The nanobody covered a surface of Excise, a protein from an unclassified Caudoviricetes phage, built mainly from short strands and their neighboring loops, with a helix at one edge. Exposed backbone lay there among aromatic side chains and arginines.

The target sequence was: MTVKQAVRYMTSEDVAESLGTTPKNVRNKAVEYVQTQGRRGLRGFQTGPKGRWRFRPSDVEAFAEGRLVK

The starting nanobody was: EVQLVESGGGLVQAGDSLRLSCTASGRTISTSNVAWFRQAPGKEREFVSVIRPDFEFTDYADSVRGRFSISADSAKNTVYLQMNSLKPEDTAVYYCAVADPRRPYIGYDPSDYDHWGQGTQVTVSS

Co-folded model of the target and the binder:
């Protein structure tokens, strides 16, 4: 077994805590990203059609730094 | 038009390895959910593995976890399935599939995928 760190994903709750907002607002931003084809919002994905949202920390950091300012 | 072309199937013995390839055109695989499914004679098509390269996400059916490995080469727009320690139970037609890019979820059911390759036969003899 190679010793490598697994990719860690943040939940909507983790992101909300990090950004000082609510999990609902985080999920709304994720939906916005999909609906606007990446023009606005926070990039994420779900595991299954009713699955919880998952976010890469790098995408959350980019969003927090205002790279997708509207 | 989206096209997927599988290759790499064949007849091998138990314990052998094979590597399947799925090359896409008309769809960028680095931002797509791409999966392998398989169908044995008389059985329903079943999930094998999925990759979403831009999220660095992979997953596997329990029956293949630890033996199969999925990867992508975005420059070649190609997904690979490395199949090690093959068993007779792995005998099936293997299909690659790509999901509708407008859906943000990782799909585990055939109905979650909108384009399919022609399939490649893998036969594992004992």
């Amino acid at each position: 077994m190679t010793v490598k760190q697994a990719v860690r994903y943040m939940t909507s709750e983790d992101v909300a805590e990090s950004l000082g907002t609510t999990p609902k607002n985080v999920r709304n931003k994720a939906v916005e990203y999909v609906q606007t084809q990446g023009r606005r919002g926070l990039r994420g994905f779900q595991t299954g059609p009713k699955g919880r949202w998952r976010f890469r920390p790098s995408d959350v950091e980019a969003f927090a730094e205002g790279r997708l300012v509207k | 038009e989206v096209q997927l072309v599988e290759s790499g199937g064949g007849l091998v013995q138990a314990g052998d390895s094979l590597r399947l390839s799925c090359t896409a055109s008309g769809r960028t695989i680095s931002t797509s959910n791409v999966a392998w499914f398989r169908q044995a004679p008389g059985k329903e098509r079943e999930f094998v593995s999925v990759i979403r390269p831009d999220f660095e996400f992979t997953d596997y059916a329990d029956s293949v976890r630890g033996r199969f490995s999925i990867s992508a080469d975005s420059a070649k727009n190609t997904v690979y399935l490395q199949m090690n320690s093959l068993k007779p139970e792995d005998t099936a037609v293997y299909y690659c599939a790509v999901a509708d890019p407008r859906r943000p979820y990782i799909g585990y059911d055939p109905s979650d995928y909108d384009h399919w390759g022609q399939g490649t036969q893998v036969t594992v003899s004992s």

None of these binders was made or assayed, so every structure and every effect on binding is a prediction. Residues are numbered sequentially along each chain, without an antibody numbering scheme.

In the starting model, the binder's CDR2, from Asp54 to Phe57, lay across the target's Val7, Tyr9, Arg43 to Phe45, Thr47 and Arg56. In CDR3, Pro104, Tyr105 and Ile106 followed the target from Phe45 to Pro49, making backbone hydrogen bonds along the way. Each mutant was built from, and compared with, the best design up to that point, the parent sequence.

The first mutant combined Phe55 to Asp, Glu56 to Tyr and Tyr105 to Met. Phe55 had rested against the target's Arg43, Gly44, Phe45 and Arg56, Glu56 against Val7, and both had hydrogen-bonded through their backbones to Tyr9. Tyr105 had lain on the target's Gln46, Gly48 and Pro49. The calculation disfavored the combination and gave no reliable pose. Lost packing at position 55 was a plausible cause, though the three changes could not be separated.

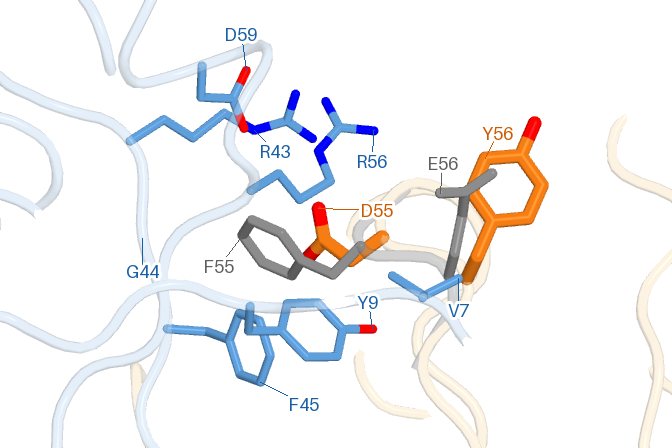
Phe55 to Asp and Glu56 to Tyr, laid onto the parent's pose near Val7, Tyr9, Phe45 and Arg56, with old side chains gray, new ones orange and target residues blue. In every panel, a dashed line is a polar contact in that particular model; the text counts only contacts that most of the models share.

Next came Tyr105 to Arg alone, replacing the ring that lay over the target's Gln46, Gly48 and Pro49. This was favored by the calculation and became the parent sequence. The arginine still leaned on Gln46 and now hydrogen-bonded to the backbone of Gly48 and Pro49. A flexible hydrogen-bond donor probably suited that loop's exposed carbonyls, enough to outweigh the loss of Phe57's contact with the target's Thr47 and of Ile106's backbone bond to Gly48.

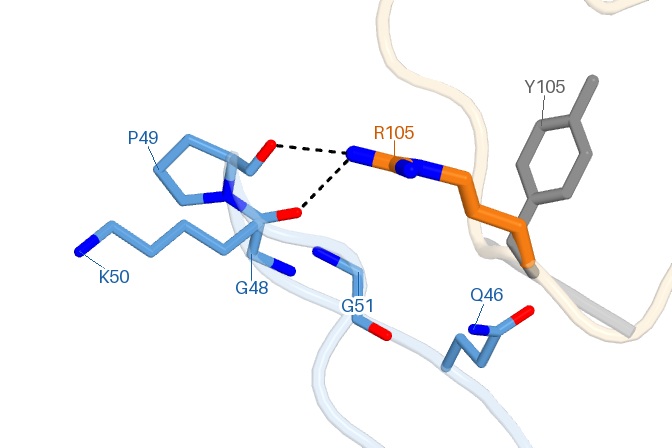
Tyr105 to Arg beside the target's Gln46 and Gly48 to Gly51.

Phe55 to Asn, Glu56 to Asp and Tyr108 to Ser then shortened three binder side chains. The first two had covered the target around Phe45 and Val7, while Tyr108, in CDR3, hydrogen-bonded to its Thr47. The mutant was strongly disfavored and could not be placed with confidence. Together, the small polar replacements may have left too little surface to pack with.

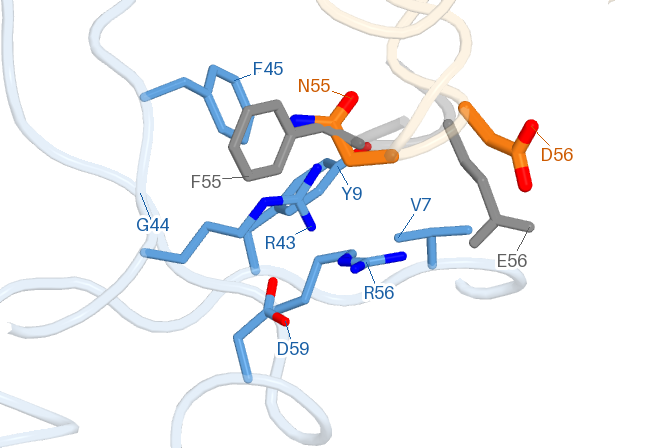
Phe55 to Asn and Glu56 to Asp, laid onto the parent's pose near the target's Val7, Tyr9, Phe45 and Arg56.

Another mutant carried Asp54 to Glu, Pro104 to Gly and Tyr108 to Ile. Asp54 had formed a salt bridge with the target's Arg43 and a backbone hydrogen bond to Arg56. Pro104 had sat against Val34 and Trp53, its backbone paired with that of Gln46, and Tyr108 had bonded to Thr47. The calculation went heavily against this set, leaving the pose uncertain. Glycine could have loosened CDR3, but a displaced carboxylate or the missing hydroxyl might equally have mattered.

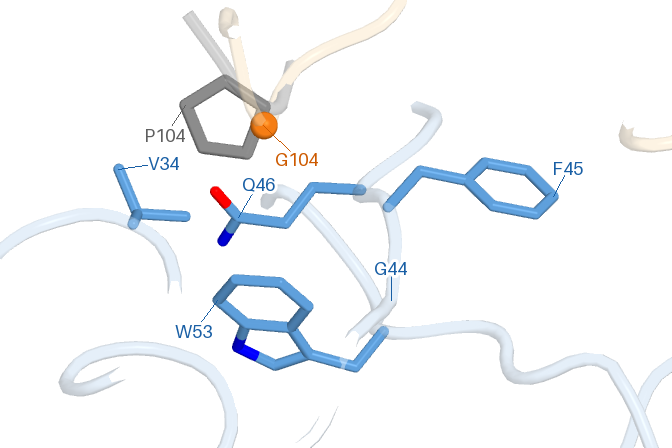
Pro104 to Gly with the target's Val34, Gln46 and Trp53.

Glu56 to Tyr, Pro104 to Glu and Tyr108 to Trp altered the binder's contacts with the target's Val7, with Val34 and Trp53, and with Thr47, respectively. They too were strongly disfavored, and no dependable complex emerged. A carboxylate between valine and tryptophan looked an awkward fit, although it was never examined alone.

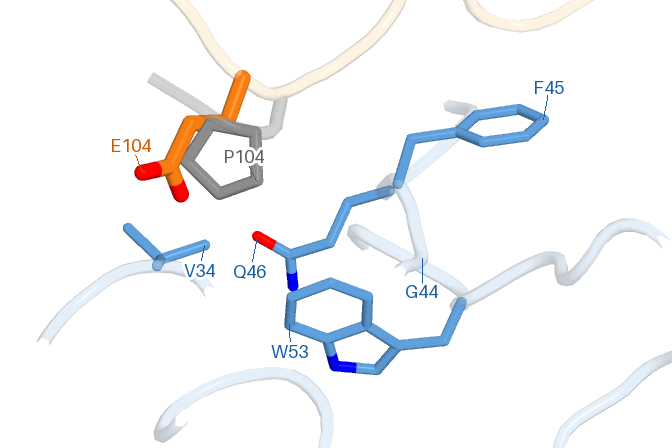
Pro104 to Glu near the target's Val34, Phe45 and Trp53.

Asp54 to Glu and Phe55 to Asn were then joined by Arg102 to Ser. The CDR2 pair had engaged the target around Arg43 and Arg56, whereas Arg102, in CDR3, only grazed Val34. The calculation disfavored this mutant and left its position unresolved. Since Arg102 touched so little, the CDR2 changes seemed the likelier cause.

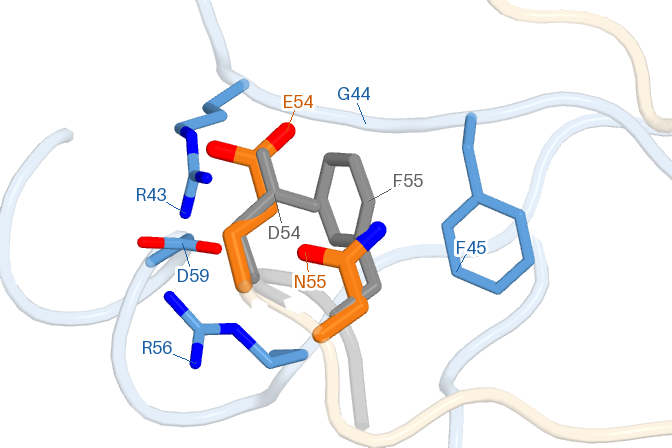
Phe55 to Asn and Asp54 to Glu, laid onto the parent's pose by the target's Arg43, Phe45 and Arg56.

Phe55 to Leu, on its own, put a smaller hydrophobic group where the ring had met the target's Arg43, Gly44, Phe45 and Arg56. It was disfavored, with no trustworthy pose. Hydrophobicity alone was evidently insufficient, perhaps because a short, branched side chain could not span the patch.

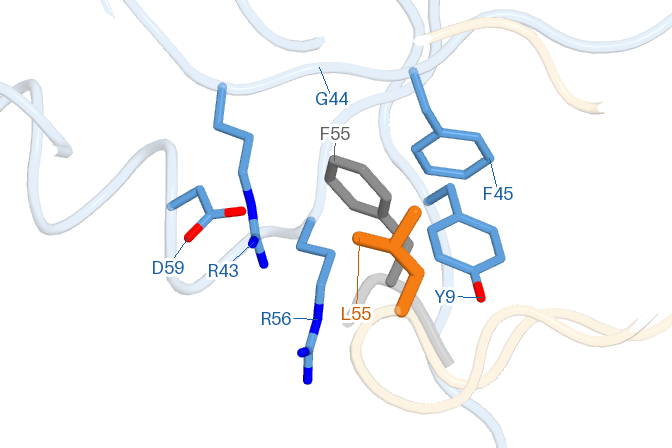
Phe55 to Leu among the target's Tyr9, Arg43, Phe45 and Arg56.

Arg102 to Leu removed a charge from the binder residue that brushed the target's Val34. The calculation was essentially indifferent, and the parent sequence kept its arginine. Leucine settled against the target's Gln37 instead, apparently trading one peripheral contact for another.

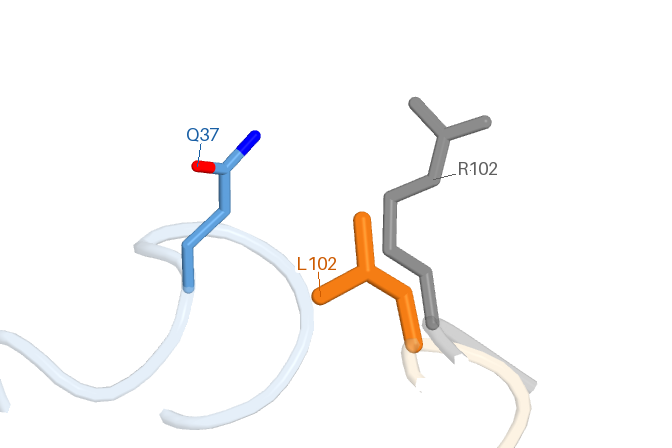
Arg102 to Leu next to the target's Gln37.

The following mutant had Phe55 to Lys, Phe57 to Leu and Pro104 to Val. Both phenylalanines had touched the target's Phe45, Phe57 also lay on Tyr9, and the proline had met Val34 and Trp53. This was disfavored by a wide margin, and the binder found no convincing placement. Both loops may have lost their fit, and lysine also brought positive charge toward the target's arginines.

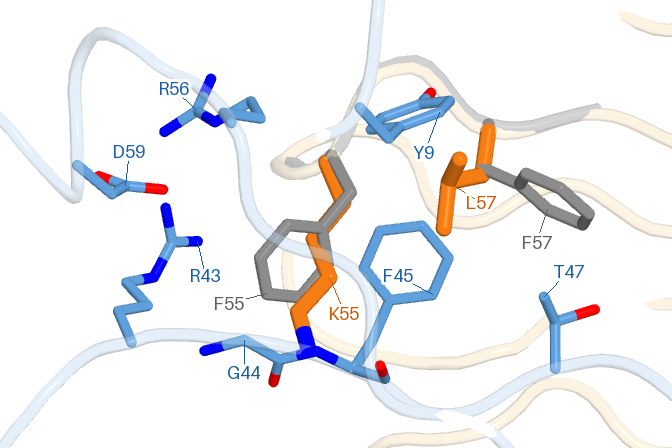
Phe55 to Lys and Phe57 to Leu, laid onto the parent's pose around the target's Tyr9, Arg43, Phe45 and Arg56.

Ile106 to Tyr changed a CDR3 residue that rested on the target's Phe45 and Thr47 and paired backbones with Gln46. The calculation strongly disfavored it, without a reliable pose. Isoleucine's β-branched shape suits an extended backbone, and the site probably depended on that shape to keep the pairing in place.

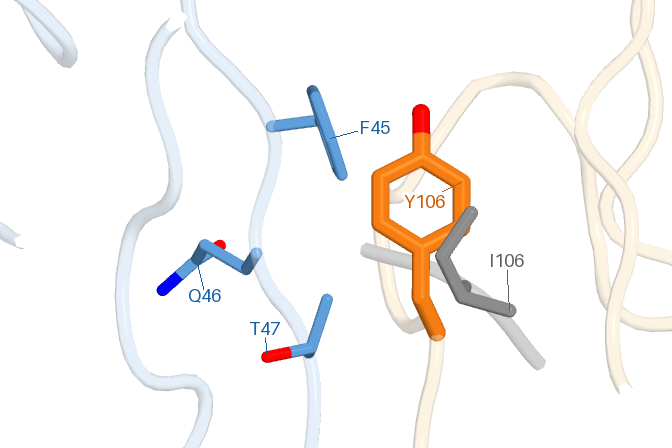
Ile106 to Tyr against the target's Phe45, Gln46 and Thr47.

Phe55 to Arg placed a long, charged side chain where the ring had lain between the target's Arg43 and Arg56. This mutation was disfavored and its pose remained in doubt. Repulsion from those arginines was a reasonable explanation.

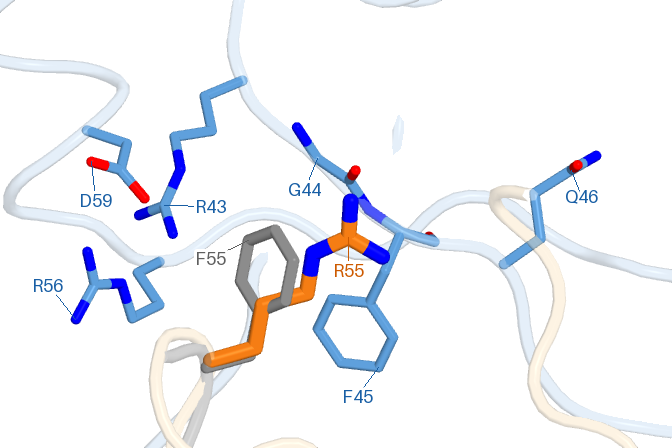
Phe55 to Arg, laid onto the parent's pose near the target's Arg43, Arg56 and Asp59.

Phe55 to Leu returned alongside Ile106 to Gln and Tyr108 to Phe. Phe55 and Ile106 had shared the target's Phe45, and Tyr108 had bonded to Thr47. The calculation disfavored the trio severely and produced no credible complex. The drop exceeded that for Leu55 alone, suggesting an added cost from the polar glutamine, the lost hydroxyl, or both.

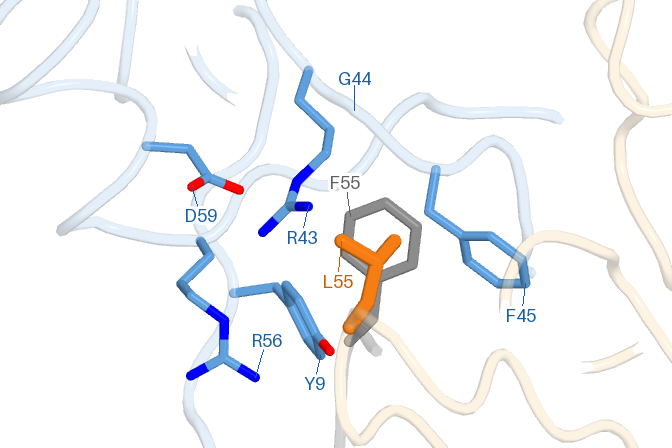
Phe55 to Leu with the target's Arg43, Gly44, Phe45 and Arg56.

Asp54 to Tyr, Arg105 to Lys and Tyr108 to Trp each replaced a polar contact, respectively with the target's Arg43, the backbone of Gly48 and Pro49, and Thr47. The mutant was heavily disfavored and could not be positioned reliably. Tyrosine could not have kept the salt bridge, but its share of the loss was unknown.

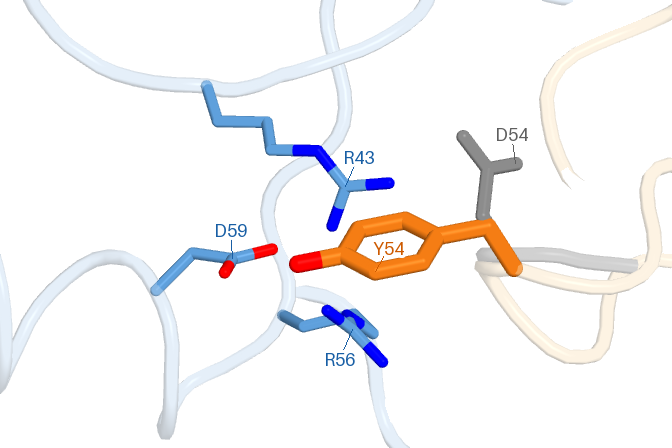
Asp54 to Tyr, laid onto the parent's pose by the target's Arg43 and Arg56.

Pro104 to Ile, alone, kept a nonpolar residue at the position facing the target's Val34 and Trp53. The calculation disfavored it, and the pose was uncertain. Proline probably contributed more than a hydrophobic surface, its ring holding the backbone ready to pair with the target's Gln46.

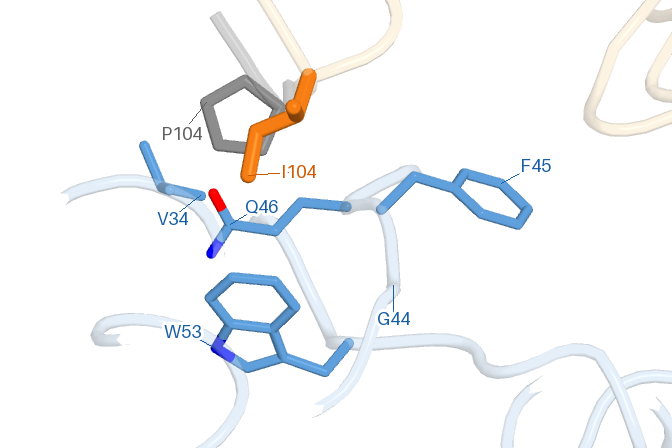
Pro104 to Ile near the target's Val34, Gln46 and Trp53.

Asn33 to Ile, Phe55 to Met and Arg105 to His came together. Asn33, in CDR1, had no persistent contact with the target, Phe55 covered the patch from Arg43 to Phe45 along with Arg56, and Arg105 bonded to the backbone of Gly48 and Pro49. The combination was favored by the calculation, and all three mutations entered the parent sequence.

Met55 preserved all of phenylalanine's contacts, perhaps because, unlike leucine or arginine, it was both unbranched and uncharged. His105 kept the contact with the target's Gln46 and the bond to Gly48, though not that to Pro49. Ile33 still made no lasting contact, and Ile106 lost touch with the target's Thr47. The contacts did not explain the gain, and no single mutation could be credited.

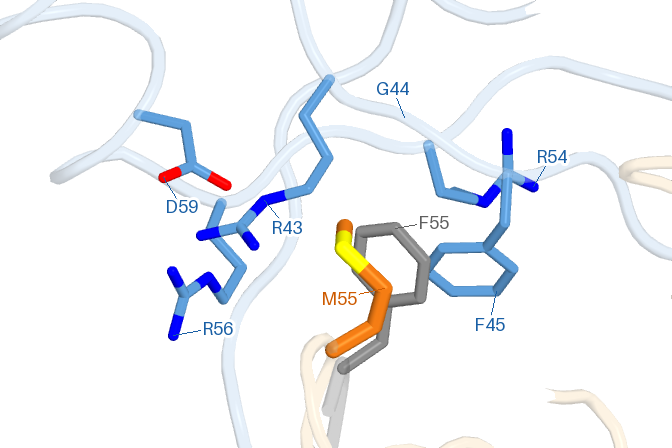
Phe55 to Met beside the target's Arg43, Gly44, Phe45 and Arg56.

In this new parent sequence, Phe57 to Trp enlarged the ring lying on the target's Tyr9 and Phe45. It was strongly disfavored, and no secure pose was found. The space between those aromatics may have been too tight for an indole.

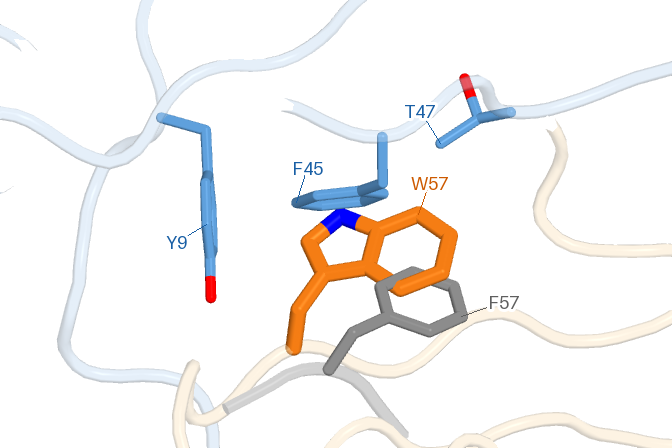
Phe57 to Trp with the target's Tyr9, Phe45 and Thr47.

Asp54 to Leu exchanged the salt-bridge partner of the target's Arg43 for a neutral side chain of similar shape. The calculation came down hard against it and gave no reliable placement. With shape roughly conserved, the lost carboxylate was the likely cause.

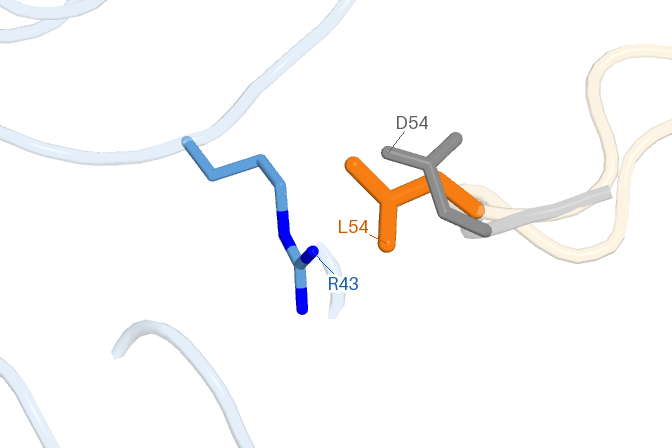
Asp54 to Leu, laid onto the parent's pose beside the target's Arg43.

Ile106 to Leu merely moved a branch point in the residue that touched the target's Phe45 and paired with Gln46. The mutant was strongly disfavored, its pose unresolved. Together with the tyrosine result, this suggested a need for isoleucine's particular shape, since equal size and hydrophobicity had not sufficed.

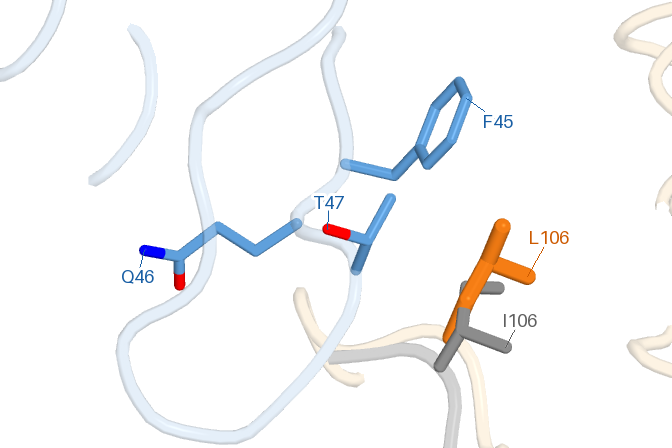
Ile106 to Leu against the target's Phe45, Gln46 and Thr47.

Ser111 to Lys added a charge at a CDR3 position with no regular target contact. The calculation favored it, and it was carried forward. The lysine did not engage the target either, but the binder's Glu56 gained a salt bridge to the target's Arg56. The benefit was presumably indirect, and the contacts did not show how the two changes were linked.

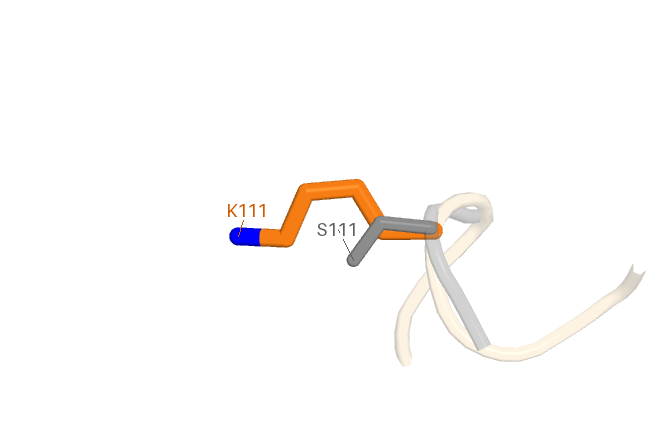
Ser111 to Lys, with no target residue close enough to be drawn.

That mutant was the best of the run, carrying Asn33 to Ile, Phe55 to Met, Tyr105 to His by way of Arg, and Ser111 to Lys. The calculation favored it greatly over the starting nanobody, although its predicted interface was only moderately confident.

The final sequence was: EVQLVESGGGLVQAGDSLRLSCTASGRTISTSIVAWFRQAPGKEREFVSVIRPDMEFTDYADSVRGRFSISADSAKNTVYLQMNSLKPEDTAVYYCAVADPRRPHIGYDPKDYDHWGQGTQVTVSS

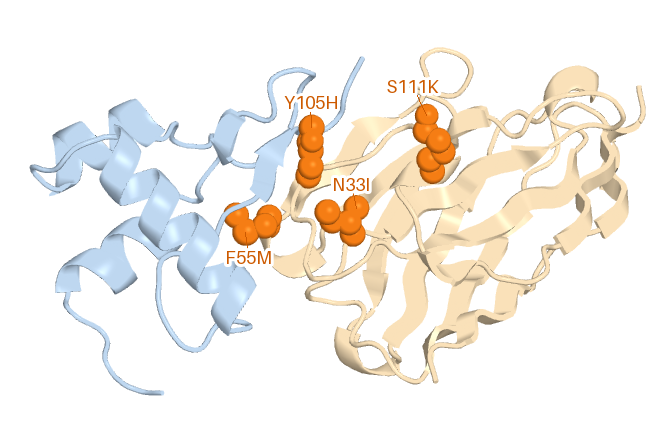
The whole final complex, with the target pale blue, the binder pale orange and side chains that differ from the start as orange spheres.

The predictions favored a binder that gripped this target with both CDR2 and CDR3. In CDR2, that meant aspartate at 54 for the target's Arg43, and methionine or phenylalanine at 55 to cover Gly44, Phe45 and the flanking arginines. Glutamate at 56, never changed alone, met Val7 and Arg56, while phenylalanine at 57 fitted against Tyr9 and Phe45. In CDR3, the predictions favored proline at 104, against Val34 and Trp53, and isoleucine at 106, on Phe45, both pairing backbones with Gln46. Between them, position 105 did well with histidine or arginine offering a hydrogen bond to the backbone of Gly48, and the final histidine also touched Gln46, Thr47 and Gly51.

The changes to avoid, by these predictions, were removing the charge at 54, leucine or arginine at 55, a larger ring at 57, and replacing Pro104 or Ile106, even with another hydrophobic residue. Every mutant that altered Tyr108 was also disfavored, though always alongside other mutations. The predicted room for change lay at 105, narrowly at 55, and at the margins of the interface or beyond it, at 33, 102 and 111.